# Recognizing a charged and aromatic surface on a Pyrobaculum Mrr domain

A surface that mixes acids, bases and exposed aromatic rings poses a problem for any binder: covering the rings favors nonpolar contact, but each nearby charge that loses water needs a partner in return. The restriction endonuclease type IV Mrr domain-containing protein from Pyrobaculum offered such a surface to a 90-residue minibinder. All structures and binding effects described here were predicted by computation, not measured in a laboratory.

Target sequence: MCIREIAVKSFLEGDKSSAECLTALGILDRGEPLTRSYVLYKALKMGIPVSSYIKKLNWYEFEEYIRYVFSEYGFNTSSNVRLECDGGAEFDIIAWSREVAFVIEAKKWKGGGRWAEVAQRHLKKVARCVGKLLAFSPSIVPIVVTSTDASLISSGVAVVPAWKIGSFLASFNDFKNQVAVFR

Starting binder sequence: MKEIALEKILQFIKDKYGEEIESYEAYMAEPEDDDEDEIIFLLRVYLENDDKPRYLLAFVDEDGEIEDFESISEDEFEEFKEKYKPKEFE

Mutations were always made in the binder, and each design was built on and compared with the current lead, initially the starting sequence.

## 1. Y17G and F80Q

With Y17G and F80Q, the design ranked far lower. Y17, in the first helix, had lain against target N80 and E90 and hydrogen-bonded to E90, while F80, in the second helix, only grazed target R121. The mutant could not be placed reliably on the target. Glycine removes the ring and hydroxyl and tends to destabilize helices, making it the likelier cause, though F80Q may have contributed.

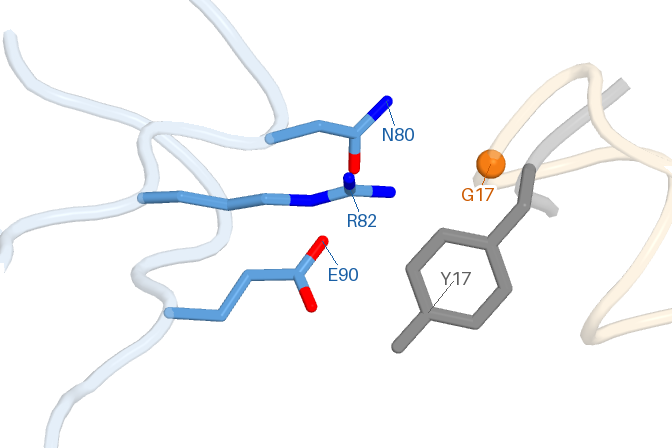
Y17G beside target N80, R82 and E90, with the old side chain in gray, the new in orange and target residues in blue. In every panel, a dashed line is a polar contact in that particular model; only those that persist from model to model count as bonds in the text.

## 2. F12V and K52R

Predicted affinity rose with F12V and K52R. The smaller valine kept the first helix in contact with target W59 and W109, and binder F69 now reached W59 too. In a loop, R52 preserved the lysine's salt bridge to target E84 and also rested against target R82; flat guanidinium groups can stack despite their like charge. Either mutation could have outweighed the loss of binder contacts with target K110 and R114. Both entered the current lead.

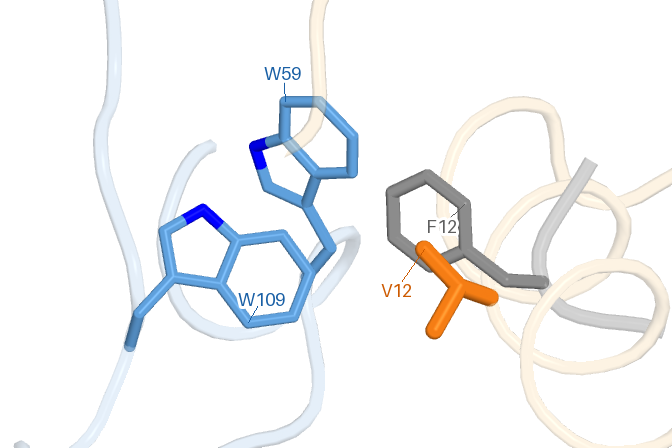
F12V with target W59 and W109.

## 3. R54K and S73E

R54K with S73E left the ranking essentially unchanged. On the third strand, K54 kept the salt bridge to target E90 but gave up the arginine's contact with target R82. The loop residue E73 reached farther than serine and paired with target R82 and K125, while binder D50 lost its bridge to R82. Gains and losses may have cancelled, and neither mutation was kept.

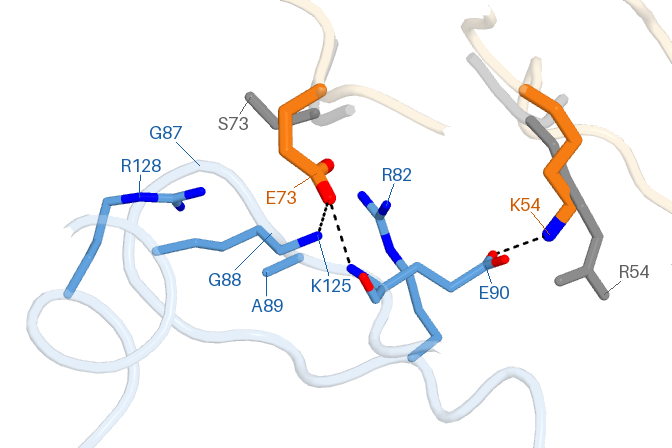
S73E and R54K among target R82, G87, G88, A89, E90, K125 and R128.

## 4. E70Y and S73D

Predicted affinity held steady with E70Y and S73D. On the fourth strand, E70 had bridged target K107 and R121, though close to the acidic target E105. Tyrosine exchanged these charge interactions for packing against target K107 and V118, and D73 paired with target R128. The trade appeared even, so the current lead stood.

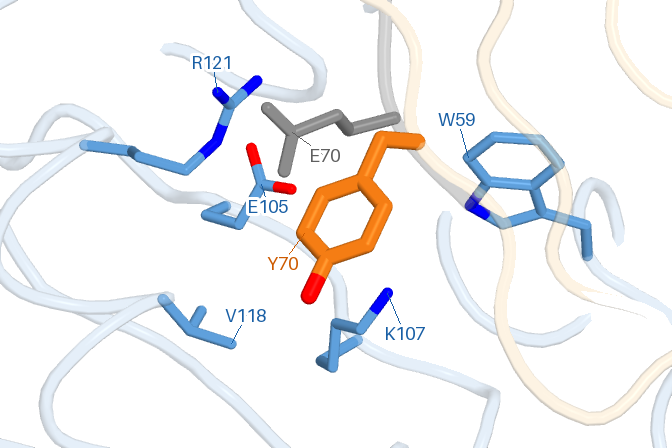
E70Y with target W59, E105, K107, V118 and R121.

## 5. V12F and F59Y

The design carrying V12F and F59Y ranked much lower and was discarded. The binder shifted on the target: F12 touched only W59 of the two target tryptophans, and Y59, on the third strand, met W109. Binder I66 lost W109, and binder K16 lost its salt bridge to target D92. Because the starting design had accommodated F12, the tyrosine or the combination was the more plausible cause.

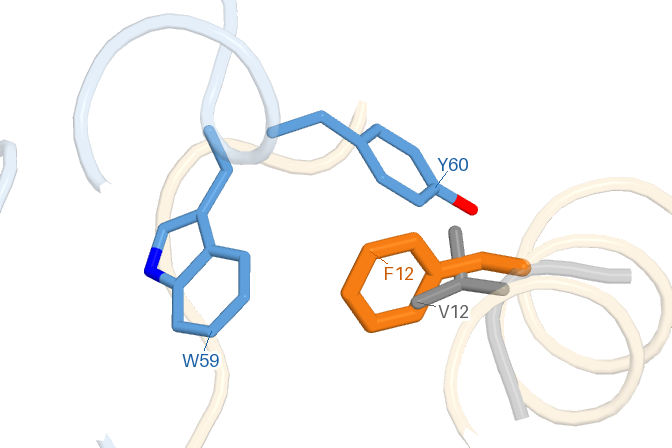
V12F near target W59 and Y60, with the old binder laid onto the new pose.

## 6. R52D and E74Y

R52D and E74Y made no clear difference to the ranking. Aspartate gave up the bridge to target E84 and most contact with target R82, while position 74, in the second helix, still only skimmed target G87. The arginine's contacts therefore seemed dispensable, perhaps because relief from repulsion by R82 offset their loss. The current lead retained R52 and E74.

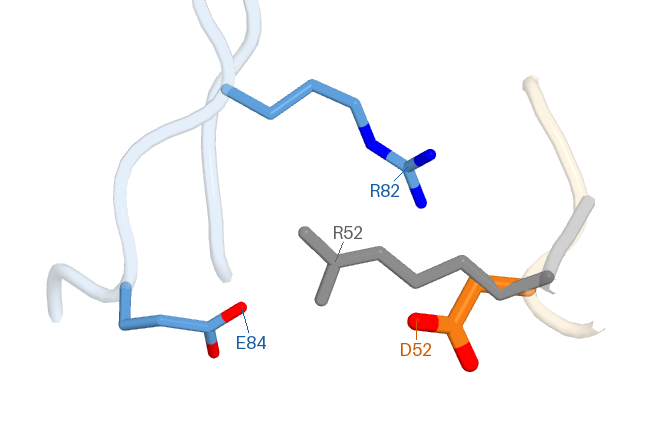
R52D between target R82 and E84.

## 7. G18Q and S71A

G18Q together with S71A raised predicted affinity. Glutamine gave a previously unengaged loop position a side chain that lay against target Y60. On the fourth strand, A71 settled against target E90, and the backbone hydrogen bond from position 71 to target K125 disappeared. Binder R52 also gained a backbone hydrogen bond to target R82. Closer surface coverage may explain the gain, and both mutations were carried forward.

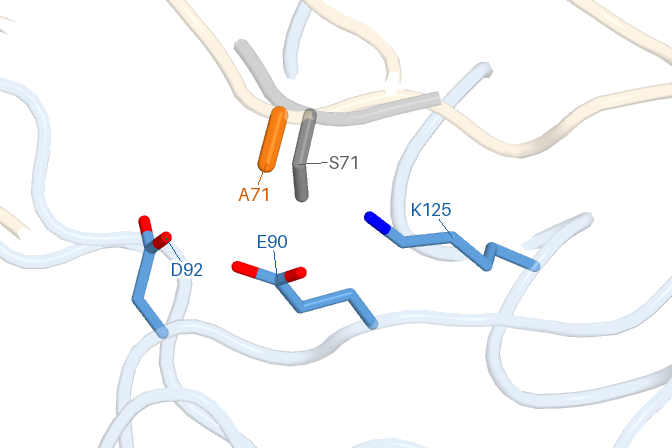
S71A with target E90, D92 and K125.

## 8. Y17D and R54H

Predicted affinity fell sharply with Y17D and R54H, leaving the current lead in place. D17 hydrogen-bonded to target N80 but lacked the ring's packing and put a negative charge beside target E90. H54 hydrogen-bonded to target R82 and E90 without replacing the arginine's salt bridge. Together they turned a complementary environment for E90 into a probably repulsive one.

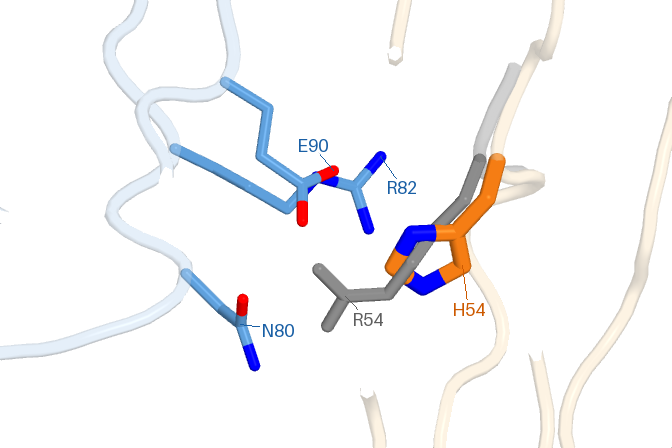
R54H with target N80, R82 and E90.

## 9. S73E and D75T

With S73E and D75T, the design ranked level with the current lead and was set aside. E73 again formed a salt bridge with target K125 and a hydrogen bond to the backbone of target E90. However, T75, in the second helix, lost the aspartate's contact with target G87, and binder A71 left E90. Once more, an acid at 73 accompanied no net benefit.

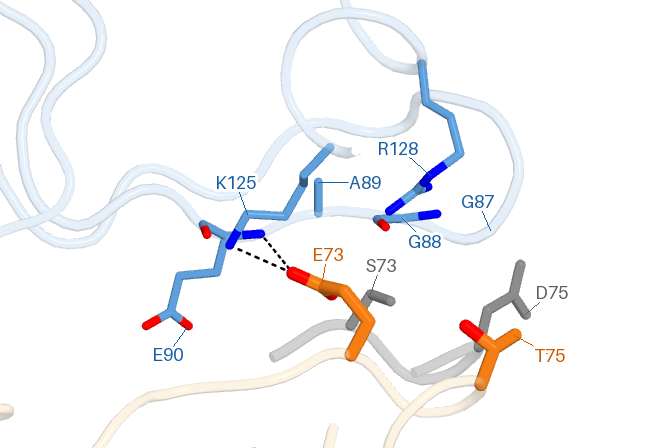
S73E and D75T near target G87, G88, A89, E90, K125 and R128.

## 10. F41W and F59K

The design with F41W and F59K ranked higher and became the current lead. Position 41, on the second strand, made no lasting target contact with either ring, and K59 placed a positive charge near target R114, which F59 had only brushed. Binder E76 and F80 engaged target R121, but they had also done so in designs 3 and 4 without an overall gain. The contacts did not explain this result.

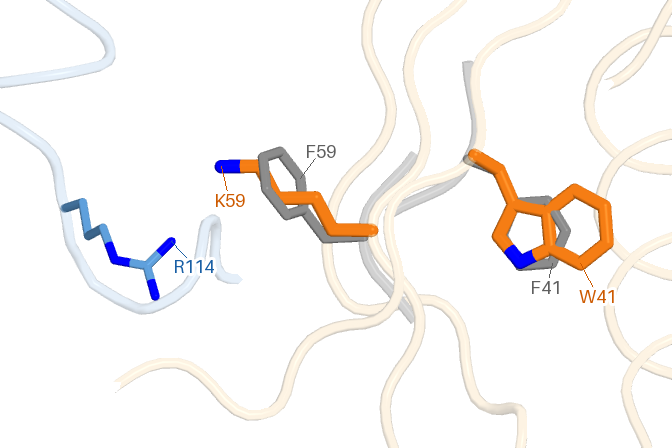
F59K and F41W, with target R114.

## 11. E48K and E67A

Predicted affinity hardly moved with E48K and E67A, and neither was adopted. Loop position 48 stayed clear of the target with either charge. On the fourth strand, alanine, like glutamate, only skirted the target loop from W109 to G112. Neither acid appeared important for recognition.

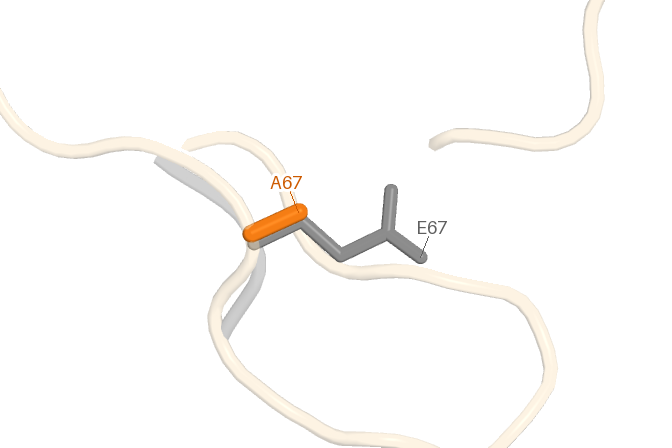
E67A, with no target residue close enough to be drawn.

## 12. R54Y and E70M

R54Y and E70M produced a tie with the current lead, which was retained. Y54 lay against target R82 and M70 against target R121, but the salt bridges to target E90, K107 and R121 from these positions vanished. Binder P53 and A71 gained backbone hydrogen bonds. These bonds, the packing and the removal of like-charge neighbors may have compensated.

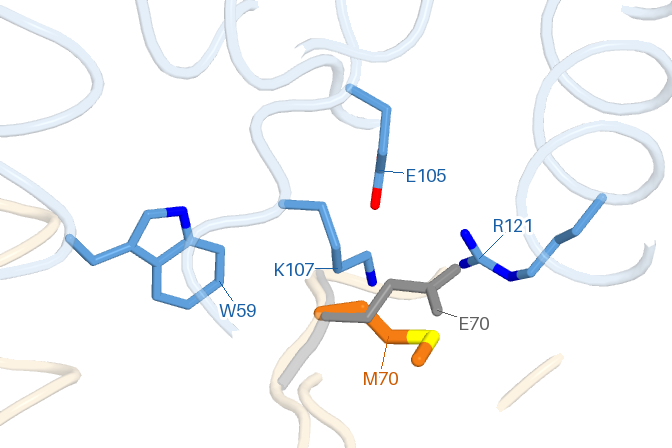
E70M with target W59, E105, K107 and R121.

## 13. E19K and E67A

Pairing E19K with E67A left predicted affinity much as it was. Loop position 19 had no persistent target partner before or after its charge was reversed, and A67 remained peripheral. The outcome suited two positions outside the main interface, and the current lead stood.

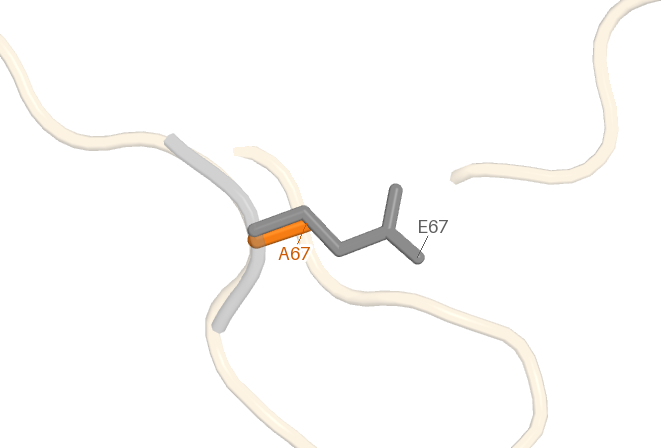
E67A, without any target residue near enough to show.

## 14. D15N and E67A

D15N with E67A ranked neither higher nor lower and was not kept. In the first helix, D15 had only glanced off target N58 and Y60. Asparagine, whose amide can donate hydrogen bonds, bonded to target N58 and the backbone of W59 and Y60, while the A67 backbone bonded to that of target G111. These bonds may merely have replaced bonds to water.

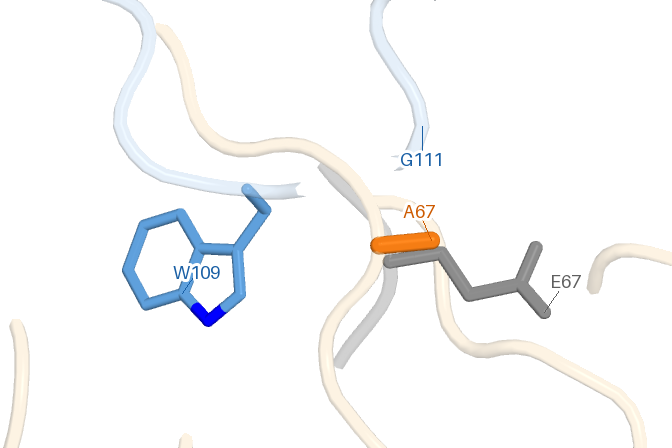
E67A with target W109 and G111.

## 15. D15N and E19K

No appreciable change in predicted affinity followed D15N and E19K. N15 formed the same hydrogen bonds, and K19 stayed unengaged. Binder F69 lost its backbone bond to target K107, and binder D75 and F80 lost contact with the target. The asparagine's network again brought no evident advantage, so the current lead remained.

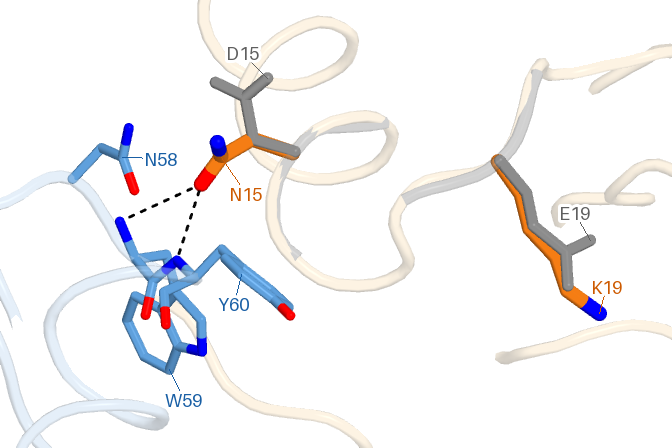
D15N and E19K, with target N58, W59 and Y60.

## 16. I66V and E67D

With I66V and E67D, the design ranked lower and was dropped. Shorter by one carbon, loop residue V66 no longer reached target W109, while D67 stayed at the margin. Binder V12 also lost W109, binder K16 lost target W59, and binder R52 lost its bridge to target E84. Although binder D68 moved against W109, poorer nonpolar cover of the tryptophans was a plausible cause.

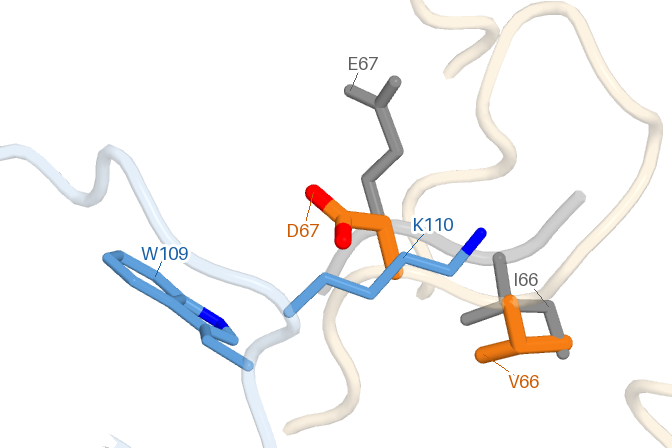
E67D and I66V with target W109 and K110.

## The final design

Design 10 was the best overall and ranked far higher than the start, with a confidently predicted interface. It carried F12V, G18Q, F41W, K52R, F59K and S71A.

Final binder sequence: MKEIALEKILQVIKDKYQEEIESYEAYMAEPEDDDEDEIIWLLRVYLENDDRPRYLLAKVDEDGEIEDFEAISEDEFEEFKEKYKPKEFE

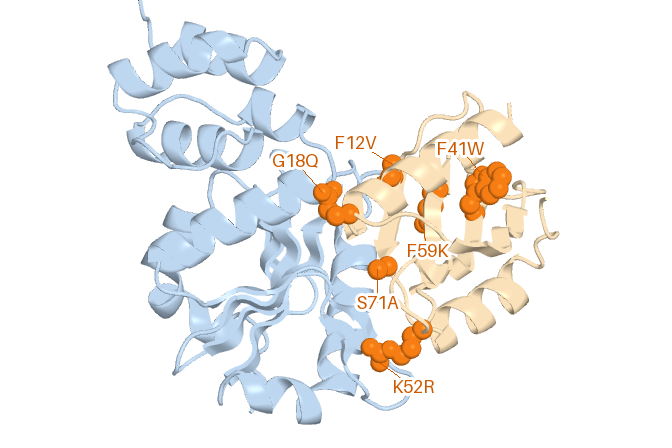
The final complex, with the target in pale blue, the binder in pale orange and side chains that differ from the start as orange spheres.

## What the target wants

Because mutations came in pairs, individual preferences remained inferences. The predictions favored nonpolar cover for target W59 and W109, supplied by a compact V12, an aromatic F69 and the reach of I66. They also favored Y17 against target N80 and E90, with a basic K16 pairing with target E63 and D92. A glutamine at 18 against target Y60 and a small alanine at 71 accompanied a gain, as did W41 and K59 for reasons that stayed unclear.

Around this core, binder acids at 38, 50, 68, 70 and 76 met target R114, R82, K107 and R121. Charged positions 52, 54 and 70 tolerated substantial changes, and extra polar contacts from 15 or 73 brought no predicted gain. The predictions argued against replacing Y17 with glycine or an acid, shortening I66, and combining F12 with Y59.